# Mutating a minibinder against a C-type lectin domain-containing protein

The target is a C-type lectin domain-containing protein from Esox lucius.

Target sequence: MNEHSFYWDLFSGKHKCPKRWFEFQSQCFLIDKTARTWREAEHHCVSLGRNLESEHDSNCYSGHLASVHNPEEFQFLQALTQTVSLPLWIGGSAQDGRWSWSDSSKFNYKNWAKGKPENFDPARRPCIQMNYGEKHRWNDATCGMKFLSLCSLRTE

Starting binder: MDEEEARRLIEEARRALERARRGEASAKEVHDFTYRLNRAVSESPGVSPELKAEARELFLQLLSMLVAMLMAEEERQ

Co-folded model of the target and the binder:
């Protein structure tokens, strides 16, 4: 039995969140280590929520790319991603000049890096990354690029 | 938890953070403190905003250490 495997079992026994997911407030978060386009990443986060059968509660979670609503959530996610050197996808995207979160939560907090967002063209659909620049804030980027991503789960 | 419990937790967590910085704390120990600090910030209406800010700062420091510890363990696999 290696120390790594035993530690993760202890996590699952103490938290509301599935194994390898990090709890903050009432949500669970995971870094998806596979580089994906924004849409692929959103679909993957959704599928993770549907397929959590090993936690004995197979349909209690709603999975999406993470949304950010206040400085405390930003600080937590920054700490969680501090070992990742590149930006990560989060659930923000624009359509017709309006930003929204894929989990349908209110887009009521902004944390744009200096000079961002750059793409205001309503015919384009930019997507939001976090961990951009020296202050690890948000960037609007082409949704078809592949990056690591942050998934979140909420209980239904 | 109440204000007195939160103060004790913060003192314990600061000592654990110091030990962790010296490589003298286990991942389990650090994890337990991050869990307890998160509860103090999120689920403790009787705790002052000042004390919650202290707990949050410690939570972030210990979480960063925990993430680094777990990533280093994964690399050895």
């Amino acid at each position: 039995m290696n120390e790594h495997s035993f530690y993760w079992d202890l996590f699952s026994g103490k938290h509301k969140c599935p194994k390898r997911w990090f709890e903050f407030q009432s949500q669970c978060f995971l870094i998806d280590k596979t580089a994906r386009t924004w849409r692929e990443a959103e679909h993957h986060c959704v599928s993770l929520g549907r397929n959590l059968e090993s936690e004995h509660d197979s349909n209690c979670y709603s999975g999406h790319l993470a949304s950010v609503h206040n400085p405390e959530e930003f600080q937590f996610l920054q700490a969680l991603t501090q070992t990742v050197s590149l930006p990560l996808w989060i659930g923000g995207s624009a359509q017709d000049g309006r930003w929204s979160w894929s989990d349908s939560s209110k887009f009521n907090y902004k944390n744009w890096a200096k000079g961002k967002p750059e793409n205001f063209d309503p015919a384009r659909r930019p997507c939001i990354q976090m961990n951009y620049g020296e202050k690890h804030r948000w960037n609007d980027a082409t949704c078809g690029m592949k990056f690591l991503s942050l998934c979140s789960l909420r209980t239904e | 938890m109440d204000e007195e419990e939160a103060r004790r937790l913060i003192e314990e967590a600061r000592r654990a953070l110091e030990r962790a910085r010296r490589g003298e704390a286990s991942a389990k120990e650090v994890h337990d403190f991050t869990y307890r600090l998160n509860r103090a910030v999120s689920e403790s209406p009787g705790v002052s905003p000042e004390l919650k800010a202290e707990a949050r700062e410690l939570f972030l420091q210990l979480l960063s250490m925990l993430v680094a510890m777990l990533m280093a363990e994964e690399e050895r696999q």

All structures and outcomes here are computed predictions, plausible but not verified by measurement.

## Lys28→Arg

The starting binder is our first template. Its Lys28, on helix 2, rests against the target's Leu10 and close to the like-charged Lys14. After Lys28→Arg, the binder is predicted to show about the same affinity as the template.

Arginine keeps the Leu10 contact and also reaches the target's Phe11. It is still positively charged, and the extra reach seems to buy little, so the template keeps its lysine.

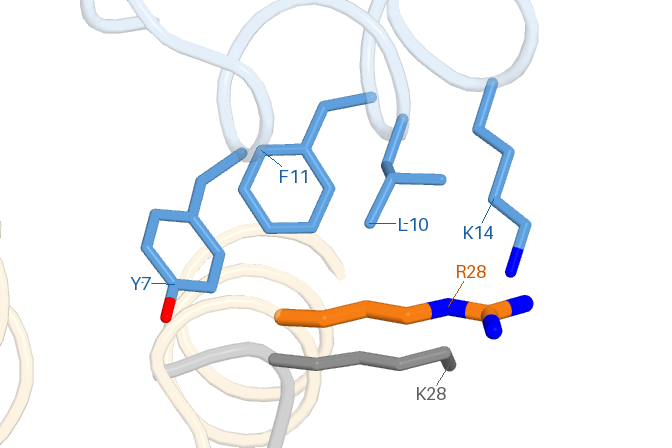
Lys28→Arg near target Tyr7, Leu10, Phe11 and Lys14, with the old side chain in gray, the new one in orange and target residues in blue. Here and below, any dashes link polar atoms that lie close in one sampled model; the text goes by what most predictions agree on, which may be fewer bonds.

## Phe59→Leu and Leu70→Phe

On the binder's helix 3, Phe59 lies against the target's Phe24 and Phe76, while Leu70 meets the target's Tyr7, Trp8 and Phe22. The variant with Phe59→Leu and Leu70→Phe loses predicted affinity and is set aside.

The model cannot place this candidate reliably, so its contacts are unknown. Removing a ring at 59 may loosen the aromatic packing, or adding one at 70 may cause crowding.

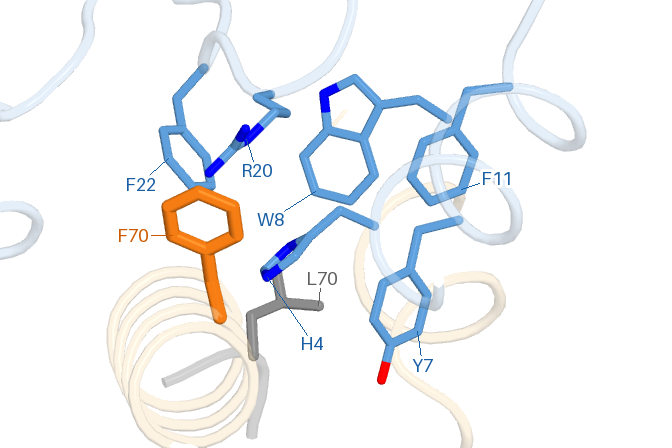
Leu70→Phe with nearby target residues, including Tyr7, Trp8, Arg20 and Phe22.

## Phe59→Leu and Leu60→Val

Here Phe59→Leu, facing the target's Phe24 and Phe76, is paired with Leu60→Val, which shortens a side chain that touches the target's Gln75. Going by the model, this variant probably binds less strongly, and the template stands.

Again no dependable binding geometry emerges. Phe59→Leu is common to both weaker candidates, which makes it a suspect, but it has not been tested alone.

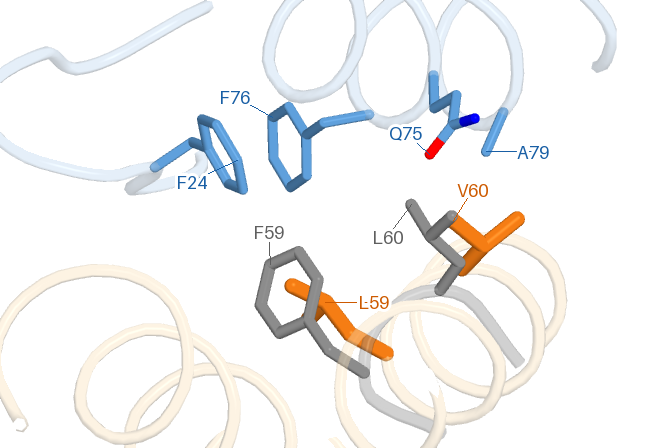
Phe59→Leu and Leu60→Val beside target Phe24, Gln75, Phe76 and Ala79.

## Val67→Lys

The binder's Val67, on helix 3, nestles against the target's Phe22 and Leu80. After Val67→Lys, the binder is expected to show a large loss in affinity, so valine stays.

The complex is too uncertain to read contacts from. Most likely, a long, charged side chain cannot sit on this oily patch, where it would shed water without finding an opposite charge.

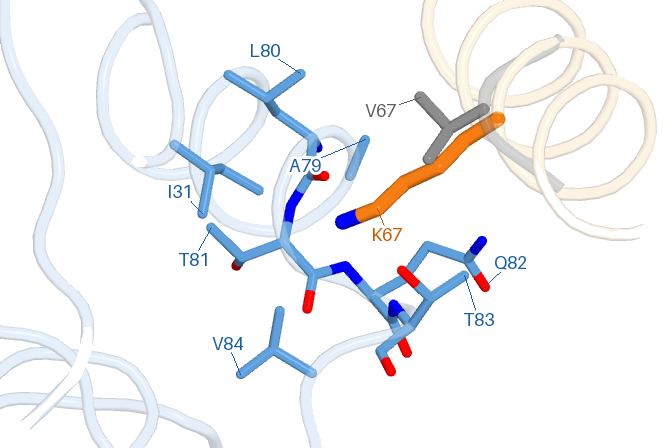
Val67→Lys laid onto the template's pose, with target residues including Ala79, Leu80 and Thr83.

## Ala27→Asp

Ala27, on the binder's helix 2, touches the target's Tyr7. The Ala27→Asp variant roughly keeps its predicted affinity and is not adopted.

Aspartate finds no lasting partner. Binder Lys28 also lets go of target Leu10, and binder Leu70 of target Tyr7. Since these losses cost so little, those contacts are probably peripheral.

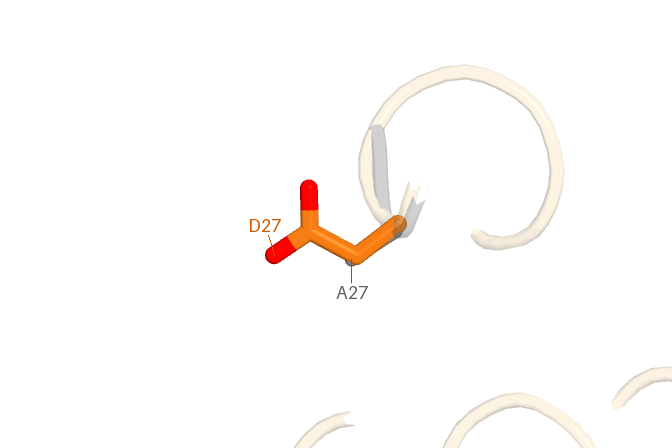
Ala27→Asp, with the old binder laid onto the new pose and no target residue near enough to draw.

## Leu60→Gly

Leu60→Gly removes the helix 3 side chain that leans on the target's Gln75. This variant is predicted to bind far less strongly, and it is dropped.

The model settles on no clear arrangement. Glycine offers almost no packing surface and makes helices more flexible, so it may both erase a contact and unsettle the binder's neighboring Phe59 and Leu63.

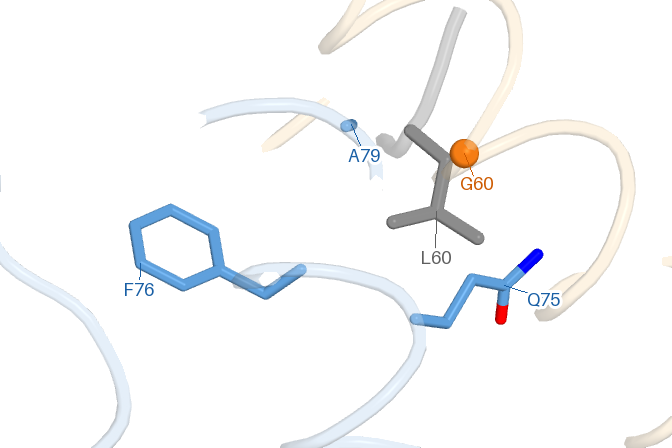
Leu60→Gly opposite target Gln75, Phe76 and Ala79.

## Phe59→Arg and Ala68→Phe

Binder Phe59 sits against the target's Phe24 and Phe76, whereas Ala68, further along helix 3, only grazes the target's Gln82. After Phe59→Arg and Ala68→Phe, the binder shows a steep loss in computed affinity. Neither mutation is kept.

There is no trustworthy pose to inspect. A charge facing two nonpolar rings is a plausible cause, although the added bulk at 68 could also contribute.

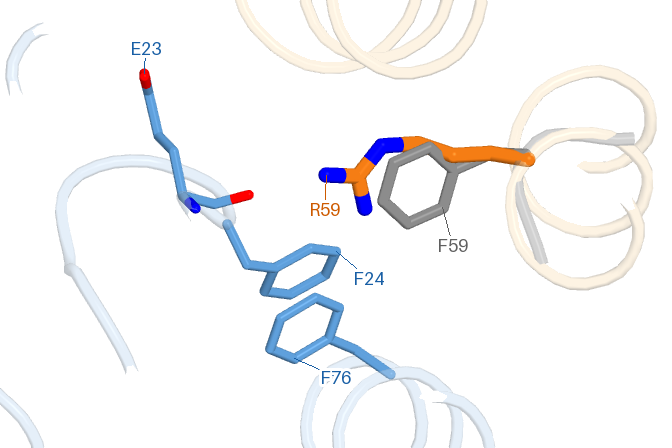
Phe59→Arg laid onto the template's pose, near target Glu23, Phe24 and Phe76.

## Asn38→Leu

Asn38, on the binder's helix 2, forms a hydrogen bond with the backbone of the target's Gln25. The Asn38→Leu variant gains predicted affinity and becomes the template.

Leucine settles onto the target's Phe24, and the binder shifts. Its Tyr35 now hydrogen-bonds to the backbone of target Glu23, while its Leu60 and Leu63 pick up target Ala79 and Leu80, respectively. Binder Ala27 and His31 leave target Tyr7, and binder Lys28 leaves target Leu10. Fuller coverage of the hydrophobic patch appears to outweigh what is given up.

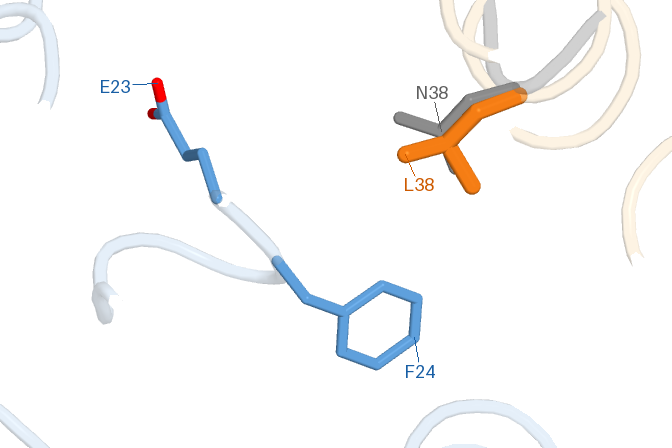
Asn38→Leu beside target Glu23 and Phe24, with the old binder laid onto the new pose.

## Ser44→Ala, Ser64→Pro and Met71→Asp

The binder's Ser44 lies in a loop with no regular target partner. On helix 3, its Ser64 hydrogen-bonds to target Gln82 and the backbone of target Ala79, and its Met71 rests on target Lys33. With Ser44→Ala, Ser64→Pro and Met71→Asp, the variant probably binds more strongly, according to the model. All three enter the template.

Asp71 forms salt bridges with the target's Arg20 and Lys33, Pro64 lies against the target's Gln82, and Ala44 stays out of contact. The pose shifts, parting binder Leu60 from target Ala79. Pairing an acid with two basic residues is an attractive explanation, but the three mutations cannot be credited separately.

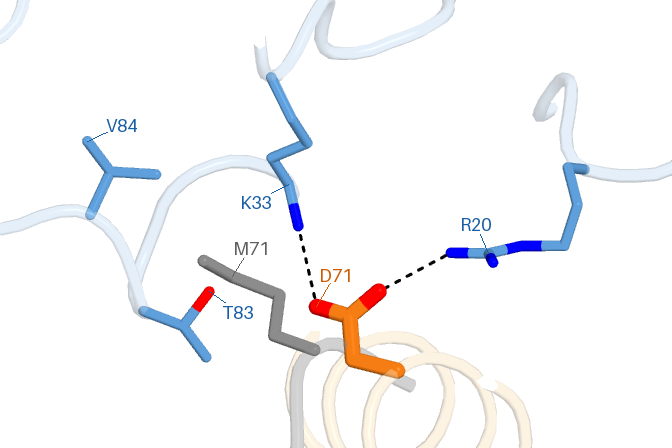
Met71→Asp with target Arg20, Lys33, Thr83 and Val84.

## Arg56→His and Leu63→Phe

On helix 3, binder Arg56 just brushes the target's Gln75, while binder Leu63 is surrounded by the target's Phe22, Phe76, Ala79 and Leu80. After Arg56→His and Leu63→Phe, predicted affinity falls far below that of the template, which is retained.

His56 makes no stable contact, and Phe63 meets the same residues as leucine did. The binder moves, however: its Leu38, Phe59 and Val67 gain contacts, while its Tyr35, Leu60 and Pro64 lose their packing on target Glu23, Gln75 and Gln82. The larger ring may pry the interface out of alignment, though His56 could share the blame.

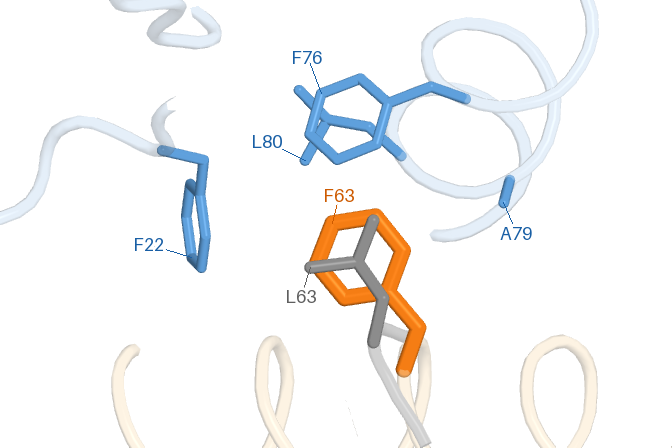
Leu63→Phe among target Phe22, Phe76, Ala79 and Leu80.

## Tyr35→Phe, Leu66→Ala and Val67→Ile

Binder Tyr35 lies against the target's Glu23 and hydrogen-bonds to its backbone, and binder Leu66 and Val67 both touch the target's Phe22. The variant with Tyr35→Phe, Leu66→Ala and Val67→Ile suffers a large loss of predicted affinity and is discarded.

Its placement on the target is unresolved. Removing the tyrosine hydroxyl probably costs the hydrogen bond, and the other two changes reshape the surface covering Phe22. Any of these could matter.

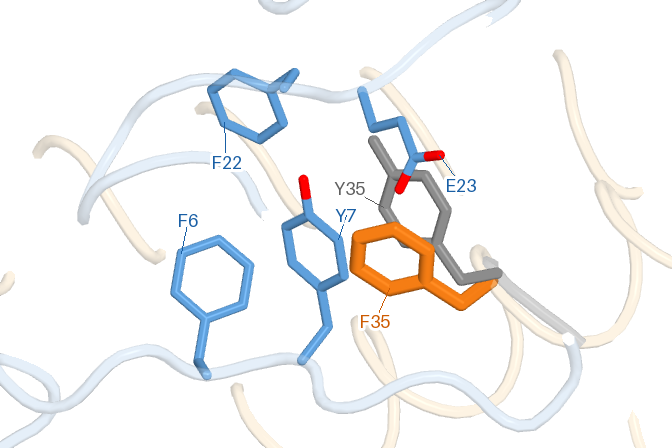
Tyr35→Phe laid onto the template's pose, near target Phe6, Tyr7, Phe22 and Glu23.

## Lys28→Glu and His31→Glu

In the current template, neither Lys28 nor His31 on helix 2 holds a steady contact with the target. The variant with Lys28→Glu and His31→Glu is expected to bind more strongly, and it takes over as the template.

Glu31 now touches the target's Phe6, while Glu28 remains free. That hardly explains the gain. Added negative charge may suit the region around the target's Lys14, but neither glutamate forms a salt bridge with the target.

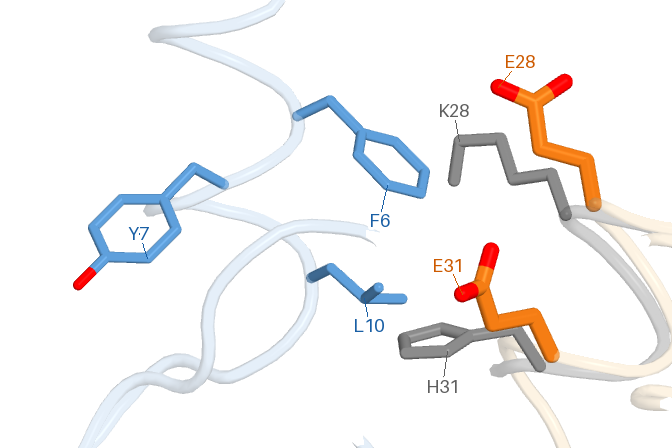
His31→Glu and Lys28→Glu with target Phe6, Tyr7 and Leu10.

## Ala40→Asp, Glu57→Lys and Met65→Ile

The binder's Ala40 on helix 2, and Glu57 and Met65 on helix 3, have no consistent target partners. After Ala40→Asp, Glu57→Lys and Met65→Ile, modelled affinity is on a par with the template, which stays unchanged.

None of the replacements engages the target, although the pose shifts and binder Leu38 loses a contact with target Glu23. These positions seem tolerant because they lie outside the binding surface.

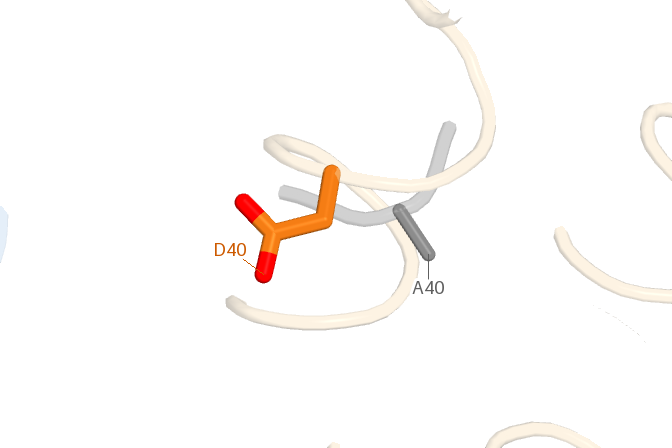
Ala40→Asp, with no target residue close enough to show.

## Asp2→Asn

Asp2 sits in a loop at the binder's N-terminus and does not engage the target. The Asp2→Asn variant keeps about the same predicted affinity and is not carried forward.

Asparagine makes no contact either, suggesting that this charge has little bearing on binding.

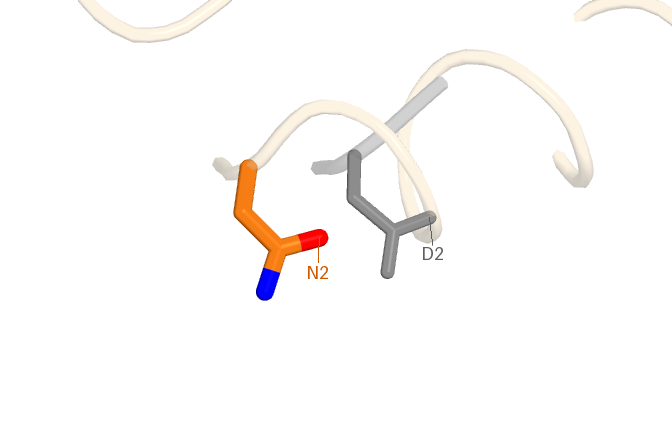
Asp2→Asn, with no target residue in drawing range.

## Leu38→Asn and Arg39→Lys

On helix 2, binder Leu38 covers the target's Glu23 and Phe24, and binder Arg39 skims the target's Ser12 and Glu23. Leu38→Asn restores the starting residue, this time alongside Arg39→Lys. In the model, this variant probably binds about as strongly, so the template remains.

Asn38 hydrogen-bonds to the backbone of target Glu23 and Lys39 forms a salt bridge with its side chain, while binder Tyr35 loses its hold on that residue. Leucine alone was favored over asparagine earlier, so the new polar contacts may be compensating for the lost packing.

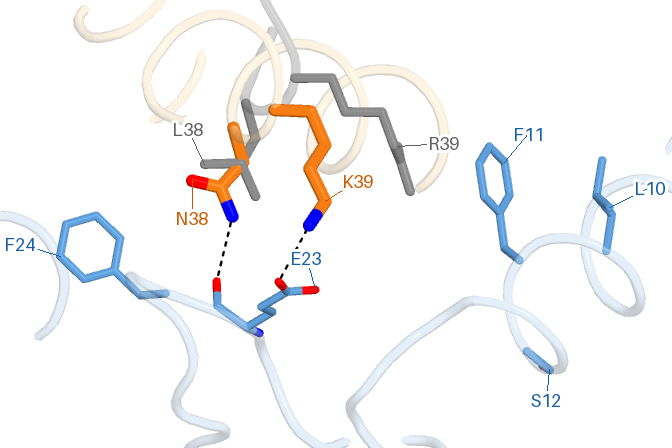
Arg39→Lys and Leu38→Asn near target residues including Ser12, Glu23 and Phe24.

## Glu31→Val, Tyr35→Met and Leu70→Val

Binder Glu31 touches target Phe6, binder Tyr35 holds target Glu23, and binder Leu70 lies against target Arg20 and Phe22. After Glu31→Val, Tyr35→Met and Leu70→Val, the binder is predicted to show a loss in affinity, and the candidate is passed over.

In a shifted pose, all three find different target partners: Val31 meets Tyr7 and Leu10, Met35 meets Phe11, and Val70 meets Tyr7 and Trp8. Hydrophobic contacts with this N-terminal stretch apparently do not replace the grip around the target's Phe22 and Glu23.

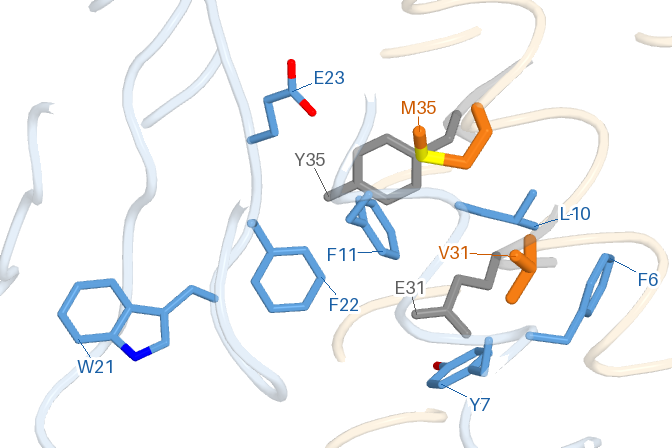
Tyr35→Met and Glu31→Val with target residues including Phe6, Tyr7, Leu10, Phe11 and Glu23.

## Arg39→Val and Leu66→Phe

The binder's Arg39 makes only glancing contact with target Ser12 and Glu23, while its Leu66 rests on target Phe22. The variant with Arg39→Val and Leu66→Phe loses a great deal of predicted affinity and is not kept.

Val39 has no stable partner, and Phe66 retains target Phe22 while adding Tyr7. Meanwhile, binder Tyr35 loses its hydrogen bond and packing with target Glu23, and binder Leu38 comes off target Phe24. Either the bulky ring or valine, a poor helix former, may be disturbing helix 2.

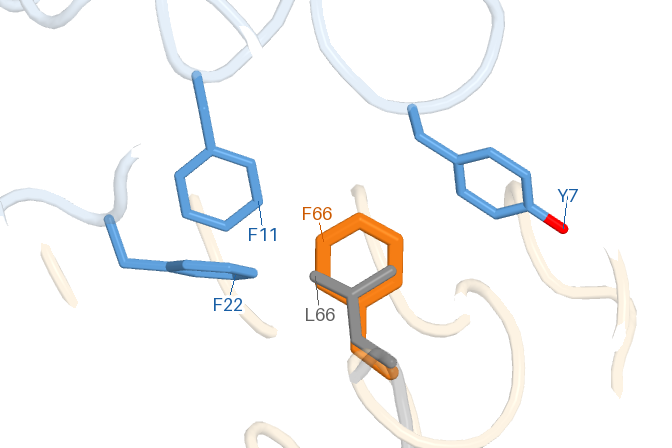
Leu66→Phe beside target Tyr7, Phe11 and Phe22.

## Glu31→Tyr, Tyr35→Met and Leu70→Arg

Glu31→Tyr, Tyr35→Met and Leu70→Arg replace the binder residues that touch, respectively, the target's Phe6, its Glu23, and its Arg20 and Phe22. This variant is predicted to bind far less strongly, leaving the template in place.

The model gives no convincing complex. Methionine cannot reproduce tyrosine's hydroxyl hydrogen bond, and Arg70 would bring a positive charge next to the target's Arg20. Both are plausible costs, and the part played by Tyr31 is unknown.

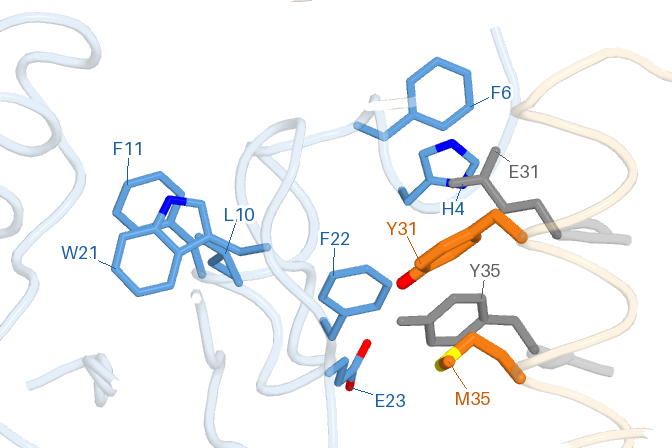
Tyr35→Met and Glu31→Tyr with target residues including Phe6, Phe11, Phe22 and Glu23.

## The best design

The best design combines Lys28→Glu, His31→Glu, Asn38→Leu, Ser44→Ala, Ser64→Pro and Met71→Asp. It is predicted to bind far better than the starting binder, and its interface is modelled with confidence.

Final sequence: MDEEEARRLIEEARRALERARRGEASAEEVEDFTYRLLRAVSEAPGVSPELKAEARELFLQLLPMLVAMLDAEEERQ

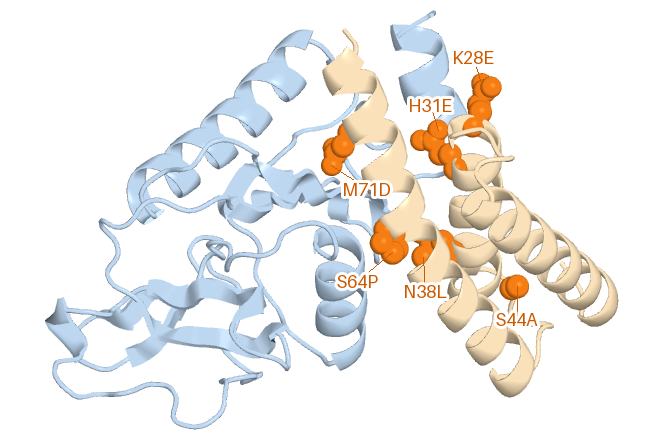
The whole final complex, with the target in pale blue, the binder in pale orange and side chains that differ from the start as orange spheres.

## What this target wants from a binder

The predictions favor a hydrophobic stripe on the binder's helix 3, laid across the target's Phe22, Phe24, Phe76, Ala79 and Leu80. Binder Leu63 sits at its center, with aromatic Phe59 and aliphatic Leu60, Leu66, Val67 and Leu70 around it. Pro64 fits against the target's Ala79 and Gln82, though it was never tested alone.

On helix 2, they favor leucine at 38 to cover the target's Phe24 and tyrosine at 35 to bond with the backbone of the target's Glu23. Asn38 with Lys39 is a comparable polar alternative.

At the rim, the predictions lean toward acids. Binder Asp71 pairs with the target's Arg20 and Lys33, and binder Glu74 with the same Arg20. Glutamates at binder positions 28 and 31 help as a pair, for less obvious reasons.

The clearest things to avoid in the binder are lysine at 67 and glycine at 60, each predicted to be very costly alone. Candidates that replace Phe59, put phenylalanine at 63, 66 or 70, or replace Tyr35 also fare worse, although each carries other mutations too. Overall, the predictions favor a snug, uncharged core with complementary charges at its edge.